Variants of a minibinder against a Micrococcales DUF2087 protein

The target is a DUF2087 domain-containing protein from Micrococcales, and the sequence used here may be just one domain of it.

Target sequence: MSTAPAPRGPERFLRDGRLEQMPRRWDDKRAVVLLLASRVLVLDEPTSERVLTERLAAVTDDPVGLRRAMVDMGYVSRTRDGSEYWRTVVVEP

Starting binder, 63 residues: GLSLAEILLELGKKDPRLVIELGLKKRNPNASEERIERQYKKYLKMGKKGEDYMKAMVKVLVQ

A model of the two together, with the target as the first chain:
Amino acid sequence: MSTAPAPRGPERFLRDGRLEQMPRRWDDKRAVVLLLASRVLVLDEPTSERVLTERLAAVTDDPVGLRRAMVDMGYVSRTRDGSEYWRTVVVEP
Amino acid sequence: GLSLAEILLELGKKDPRLVIELGLKKRNPNASEERIERQYKKYLKMGKKGEDYMKAMVKVLVQ
Repeated sequence: MSTAPAPRGPERFLRDGRLEQMPRRWDDKRAVVLLLASRVLVLDEPTSERVLTERLAAVTDDPVGLRRAMVDMGYVSRTRDGSEYWRTVVVEP
Repeated sequence: GLSLAEILLELGKKDPRLVIELGLKKRNPNASEERIERQYKKYLKMGKKGEDYMKAMVKVLVQ
């Protein structure tokens, strides 16, 4: 198979699996945040804040900001005290 | 009368494993016993904080 064509979905904003710069368009922002949530969290499976932040550090220079975006956009829920996180949104294969 | 969500929240107080099982199976009808047990054990480790997770599972069931 030849070199893959440029990705058309949110993967296009990643370089070596890292988000170097948050997209400016809101729809692109939402898509890449959901993509990254799907990579770091199993659907409905609680994960500690520390472990989640460690996983996010592998994909961004701003893991706390990305974690907050995941919650603010409604893709990830957490306990009231912020100790446990889980992805609530199904991602289509 | 009680809403479905309120009924399921009450069920979650008495049999949280059942509610977790139902929520996981709504997402994936073939959810394994191993997966259900893993989530239940994580729920138990949360102690009182598990109320937030149980509300989330009820939300899955009522949507």

The site consists mostly of loops from two stretches of the target. One runs from Val42 to Pro46, with acidic Asp44 and Glu45 set between nonpolar residues. The other spans Arg78 to Val90, where Arg78 and Trp86 lie in strands. The binder faces the site with helices 2, 3 and 4.

All structures and binding effects here come from computation, not experiment. Each variant makes one swap in the incumbent, the best design so far, and is compared with it.

1. Tyr53Ile. Binder Tyr53, in helix 4, hydrogen-bonds to the backbone of target Asp44 and rests against Asp44, Pro46 and Trp86. Predicted affinity falls sharply. The variant cannot be placed reliably on the target, so its contacts are unknown. Isoleucine is hydrophobic but probably too short to replace the ring, and its side chain cannot hydrogen-bond.

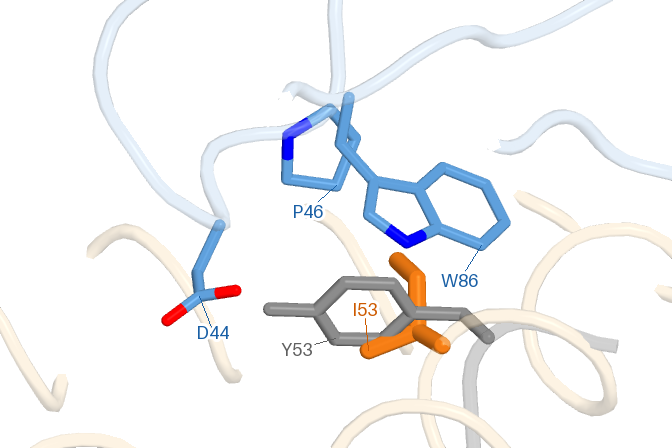
Tyr53Ile laid onto the earlier design's pose, with the old side chain gray, the new one orange, and target Asp44, Pro46 and Trp86 blue. Each close-up shows one of several predicted models, with close polar atoms joined by dashes; the description keeps to bonds found in a majority of the models.

2. Tyr53Thr. A small polar residue replaces the same tyrosine beside target Asp44, Pro46 and Trp86. The swap is predicted to be very damaging, and again no dependable binding mode emerges. A hydroxyl seems of little use without the ring's reach and surface.

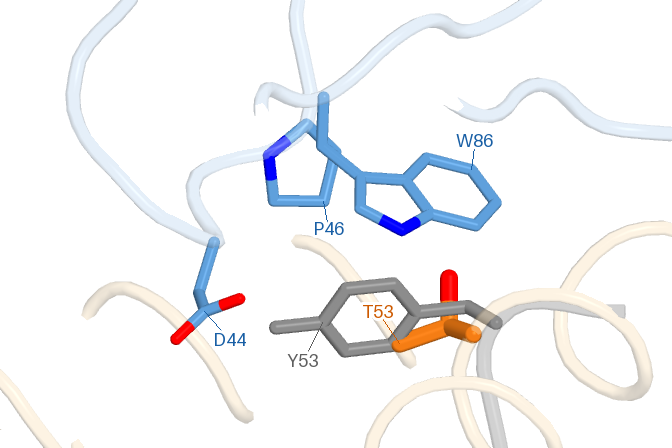
Tyr53Thr superimposed on the earlier design's pose, with target Asp44, Pro46 and Trp86.

3. Val60Tyr. Binder Val60, in helix 4, only grazes target Asp44. Tyrosine here is predicted to weaken binding greatly. The binder's placement becomes uncertain, leaving no contacts to explain the loss, though there may be too little room for a ring.

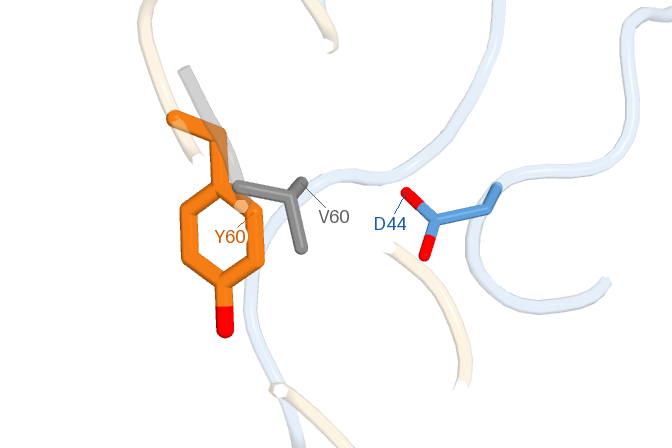
Val60Tyr beside target Asp44.

4. Ala56His. Binder Ala56, in helix 4, lies against target Trp86. Predicted affinity rises substantially, and the variant becomes the incumbent. His56 hydrogen-bonds to target Asp44 and Trp86 while packing against Trp86 and Thr88. Its polar ring likely fills space that alanine leaves empty and ties the binder to both stretches of the site.

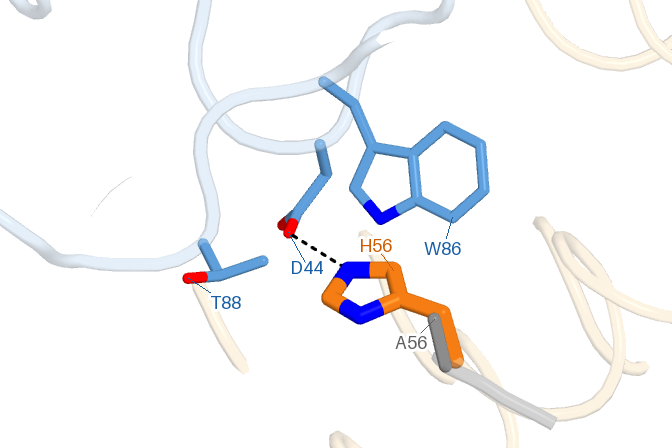
Ala56His with target Asp44, Trp86 and Thr88.

5. Met46Thr. In helix 3, binder Met46 sits against target Pro46 and Glu84. The swap is predicted to be very harmful. No trustworthy arrangement of the complex results. A short, beta-branched side chain may fail to reach that surface, and it also suits a helix less well.

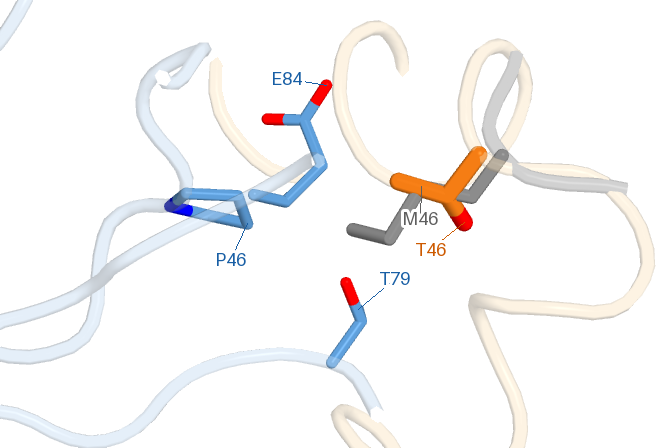
Met46Thr near target Pro46, Thr79 and Glu84.

6. Arg27Ala. Binder Arg27, in helix 2, leans on target Leu43, forms a salt bridge with Asp44 and hydrogen-bonds to the Thr88 backbone. Predicted affinity falls steeply, and the binder has no well-defined position. A methyl group presumably replaces neither the polar bonds nor the packing.

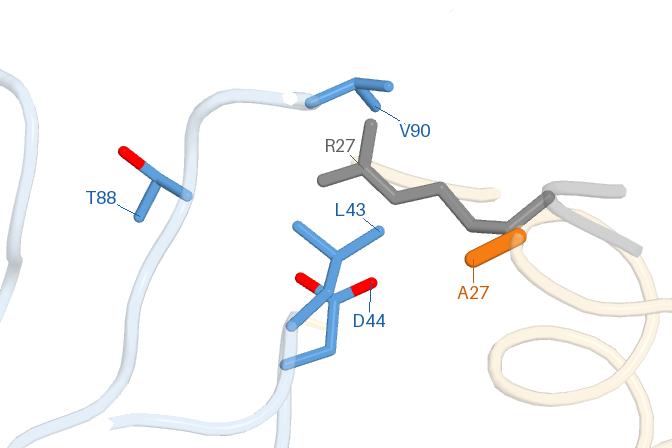
Arg27Ala with target Leu43, Asp44, Thr88 and Val90.

7. Arg27Asn. A neutral amide replaces the arginine that engages target Leu43, Asp44 and Thr88. This is predicted to be tolerated, with no clear gain, so the incumbent stays. Asn27 still touches Leu43 and hydrogen-bonds to Asp44. Binder Asn28 also gains a hydrogen bond to Asp44, and binder Gln39 meets target Pro46, while binder Arg38 and Lys42 stop packing against target Glu45. Set beside alanine, this suggests that contact with Leu43 and a polar bond to Asp44 matter more than charge.

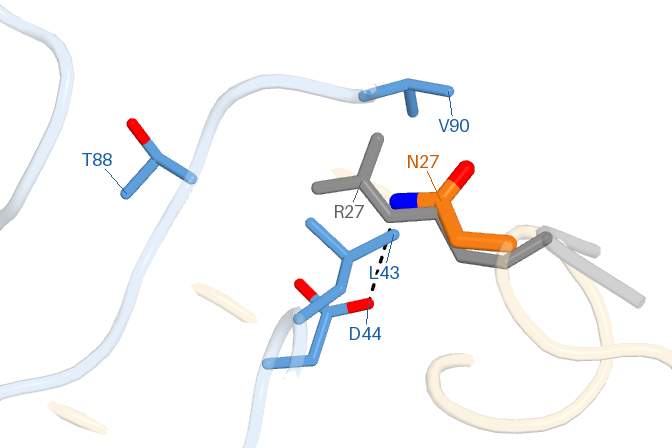
Arg27Asn with target Leu43, Asp44, Thr88 and Val90.

8. Gln39His. In the incumbent, Gln39 of helix 3 hydrogen-bonds to the backbone of target Asp44 and lies against Glu45. Predicted affinity hardly moves, and the swap is not kept. His39 retains the Glu45 contact without the hydrogen bond, which implies that the bond contributes little.

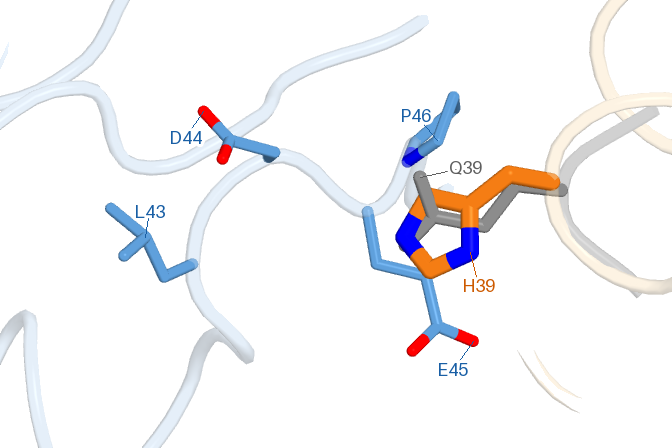
Gln39His beside target Leu43, Asp44, Glu45 and Pro46.

9. Lys49Asn. Binder Lys49, in helix 4, contacts target Thr79 and Asp81, forming a salt bridge with the latter. The swap is predicted to strengthen binding and joins His56 in the incumbent. Asn49 keeps the packing and trades the salt bridge for a hydrogen bond to Asp81. A short amide may fit this loop with less loss of freedom than a flexible lysine.

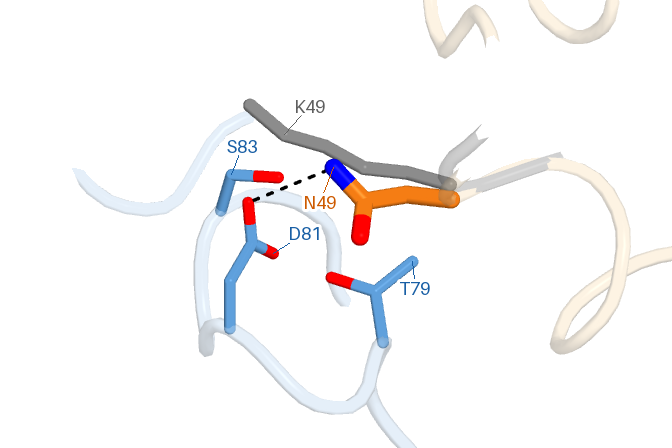
Lys49Asn near target Thr79, Asp81 and Ser83.

10. Tyr53Arg. Binder Tyr53 now bonds to the backbone of target Asp44 and packs against Pro46 and Trp86. Arginine is predicted to be highly damaging. It keeps the backbone bond and the Pro46 contact but loses Trp86. Binder Arg35 gains a salt bridge to target Glu45, while binder Lys42 leaves Glu45 to pair with target Glu84. The rearranged charges apparently cannot make up for the aromatic ring.

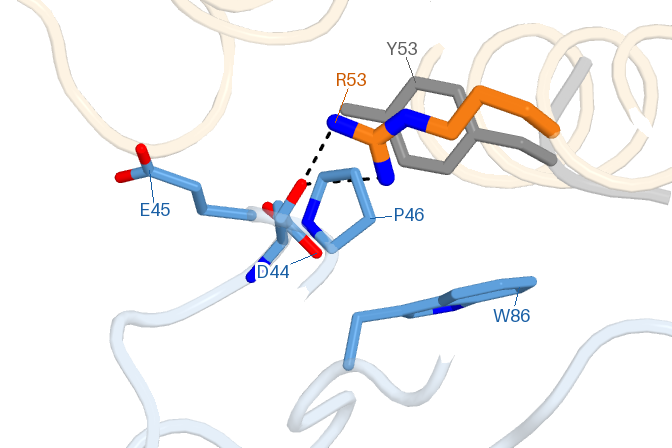
Tyr53Arg with target Asp44, Glu45, Pro46 and Trp86.

11. Met46Leu. Another hydrophobic residue replaces the binder methionine that touches target Pro46 and Glu84. Predicted affinity falls a long way. Leu46 touches the same residues, and binder Arg35 adds a salt bridge to target Glu45, so the contacts do not explain the loss. Together with threonine, the result hints that methionine's unbranched shape matters.

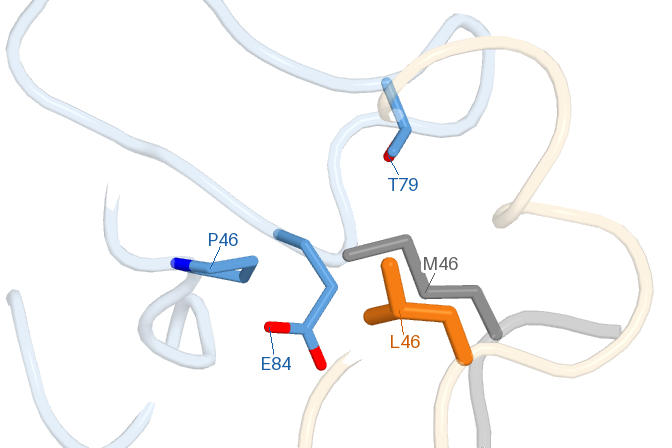
Met46Leu near target Pro46, Thr79 and Glu84.

12. Gln39Lys. In the current incumbent, Gln39 simply rests against target Glu45. The swap is predicted to weaken binding markedly. Lys39 forms a salt bridge with Glu45 and packs against it and Pro46. However, binder Arg35 loses its bond to the target Leu43 backbone, binder Arg38 its salt bridge to Glu45, and binder Lys42 its packing there. Another positive charge may crowd neighbors already drawn to the same acid.

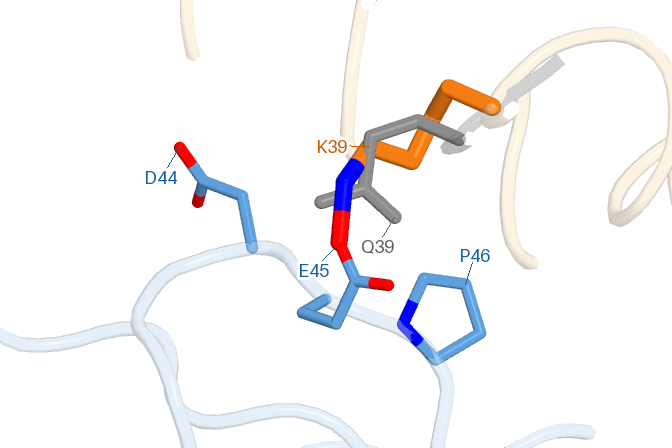
Gln39Lys beside target Asp44, Glu45 and Pro46.

13. Gln39Val. A small nonpolar residue replaces the same glutamine next to target Glu45. This is predicted to be advantageous, and Val39 is carried forward with Asn49 and His56. Valine packs against target Glu45 and Pro46. Binder Arg35 gains a salt bridge to Glu45 and binder Tyr53 settles against target Asp44, though binder Lys42 loses its Glu45 packing. Lysine also reaches Pro46, so the benefit probably lies in covering that surface compactly without adding charge.

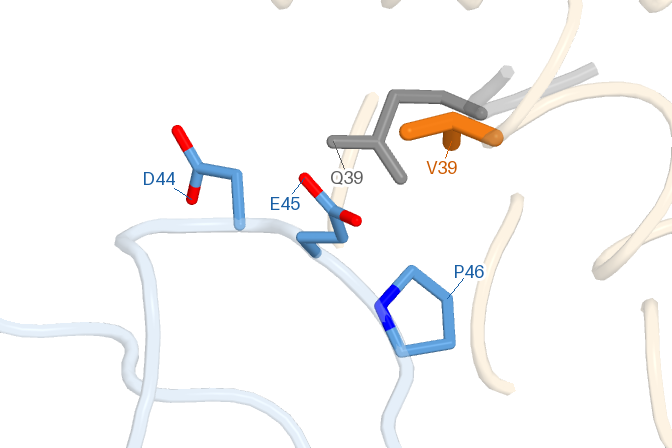
Gln39Val beside target Asp44, Glu45 and Pro46.

14. Lys42Arg. Binder Lys42, in helix 3, forms a salt bridge with target Glu45, lies against Pro46 and hydrogen-bonds to its backbone. The swap is predicted to be harmless but no improvement, so lysine stays. Arg42 keeps the Pro46 packing, drops the backbone bond and pairs with target Glu84 instead. Either acid seems an adequate partner.

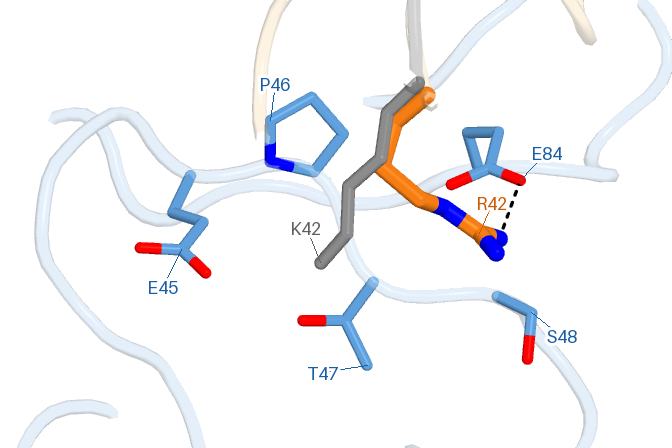
Lys42Arg with target Glu45, Pro46, Thr47, Ser48 and Glu84.

15. Arg38Tyr. Binder Arg38, in helix 3, makes a salt bridge to target Glu45. Predicted affinity holds about level, and the incumbent stands. Tyr38 packs against Glu45, which binder Val39 no longer touches. Binder Lys42 moves its salt bridge to target Glu84 and loses its bond to the Pro46 backbone. The new contacts may offset the old, suggesting that this patch can rearrange at little cost.

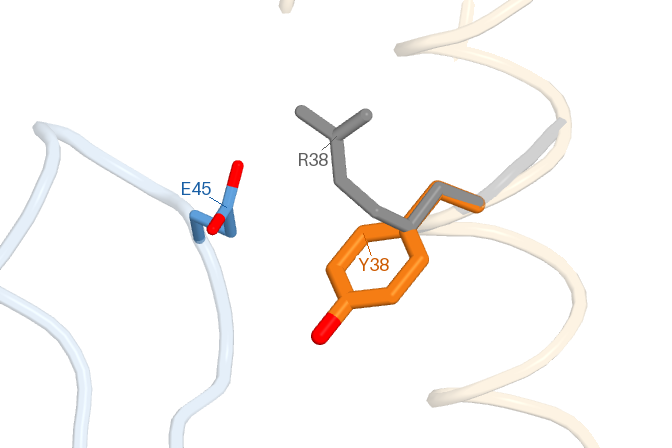
Arg38Tyr next to target Glu45.

16. Arg35Lys. In helix 3, binder Arg35 hydrogen-bonds to the backbone of target Leu43 and pairs with Glu45. Lysine is predicted to be tolerated, without displacing the incumbent. It keeps the backbone bond but not the salt bridge, and binder Met57 comes into contact with target Asp44. That salt bridge appears dispensable.

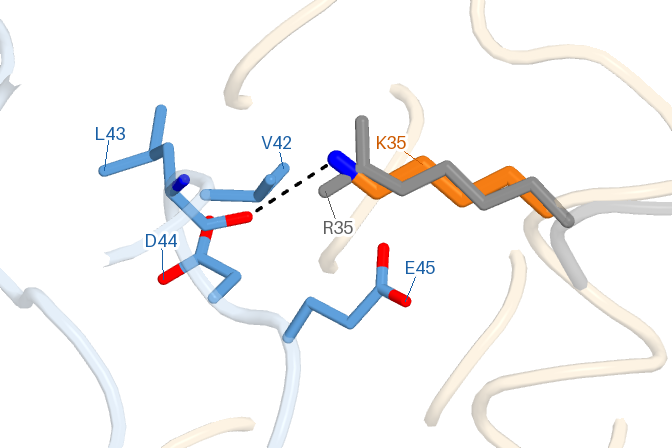
Arg35Lys with target Val42, Leu43, Asp44 and Glu45.

17. Tyr53Arg. This swap recurs in the incumbent carrying Val39, where Tyr53 bonds to the backbone of target Asp44 and touches Asp44, Pro46 and Trp86. Predicted affinity falls heavily. Arg53 retains the bond and the contacts with Pro46 and Trp86, but neither it nor binder Arg27 packs against Asp44. Merely reaching Trp86 is therefore not enough, and the fit of the flat ring is the likelier requirement.

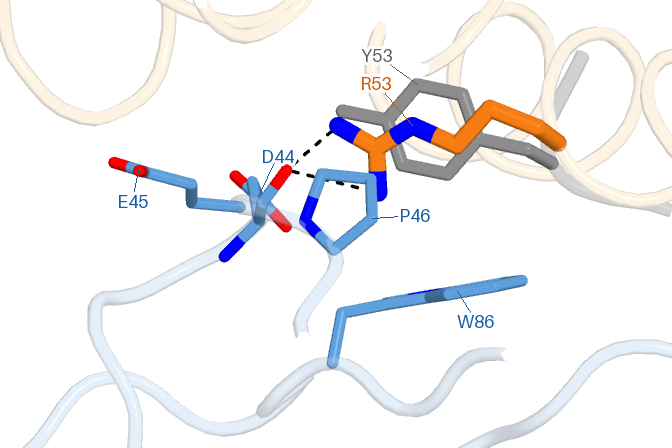
Tyr53Arg shown with target Asp44, Glu45, Pro46 and Trp86.

18. Val60Phe. An aromatic ring replaces the binder valine that lightly brushes target Asp44. The swap is predicted to be harmful. Phe60 finds no lasting contact with the target, while binder Val39 loses its packing against target Pro46 and binder Asn49 its packing against target Asp81. As with tyrosine, bulk here may disturb how the binder sits.

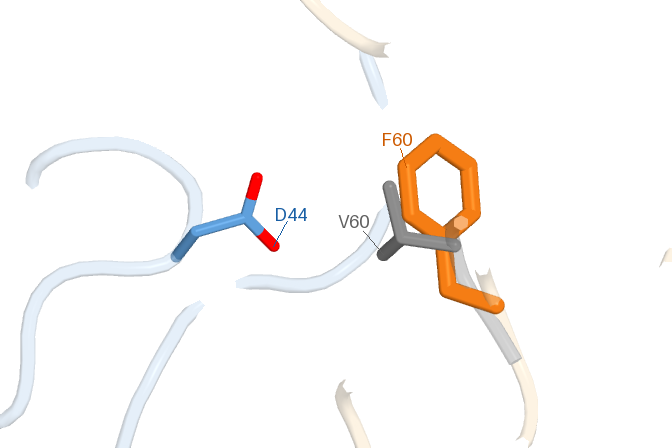
Val60Phe beside target Asp44.

19. Arg35Ala. Alanine replaces the binder arginine that engages the target's Leu43 backbone and Glu45. Predicted affinity is essentially unchanged, and the incumbent remains. Ala35 has no persistent target contact, and binder Arg27 shifts some packing from target Asp44 to Val90. Even the backbone bond that lysine preserves at position 35 seems to add little.

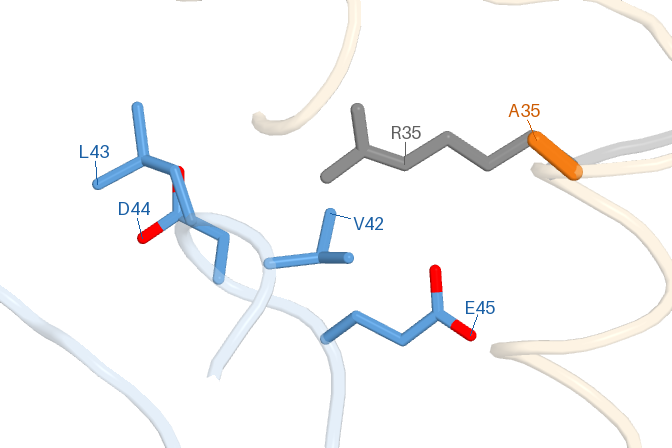
Arg35Ala with target Val42, Leu43, Asp44 and Glu45.

The best design overall is Gln39Val/Lys49Asn/Ala56His. Its predicted affinity is far above that of the starting binder, and its interface is modelled with confidence.

Final sequence: GLSLAEILLELGKKDPRLVIELGLKKRNPNASEERIERVYKKYLKMGKNGEDYMKHMVKVLVQ

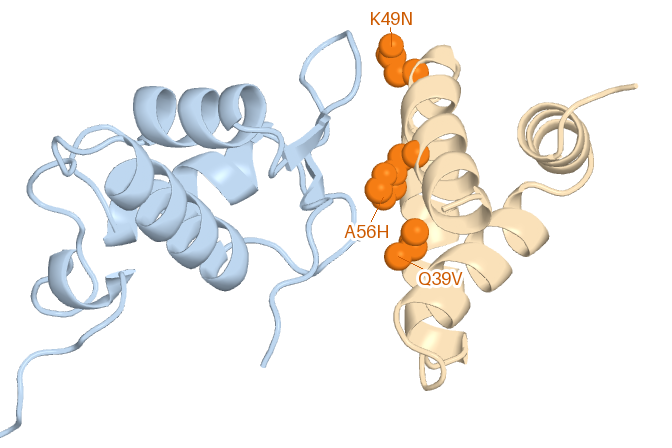
The whole final complex, with the target pale blue, the binder pale orange and the side chains that differ from the start as orange spheres.

The predictions favor a binder that sets rings against target Asp44, Pro46 and Trp86. Binder position 53 prefers tyrosine, which combines a flat surface with a hydrogen bond to the Asp44 backbone. Histidine at 56 gives the largest predicted gain, and in the final model it bonds to Asp44 and rests against Trp86 and Thr88. Position 46 prefers methionine against target Pro46 and Glu84. Position 27 appears to need a side chain that touches target Leu43 and donates a hydrogen bond to Asp44, and either arginine or asparagine serves.

Around this core, the predictions favor compact, neutral residues: valine at binder position 39 against target Glu45 and Pro46, and asparagine at 49 against target Thr79 and Asp81. Binder positions 35, 38 and 42 accept the swaps tried, one at a time. Binder Glu51 and Asp52 form salt bridges with target Arg80, and binder Lys55 puts a like charge near it, but their contributions are untested.

The changes to avoid, on these predictions, are losing the ring at binder position 53, branched replacements at 46, cutting 27 back to alanine, aromatic bulk at 60 and an extra positive charge at 39. Although the site is acidic, shape and well-placed hydrogen bonds appear to do more for predicted affinity than added salt bridges.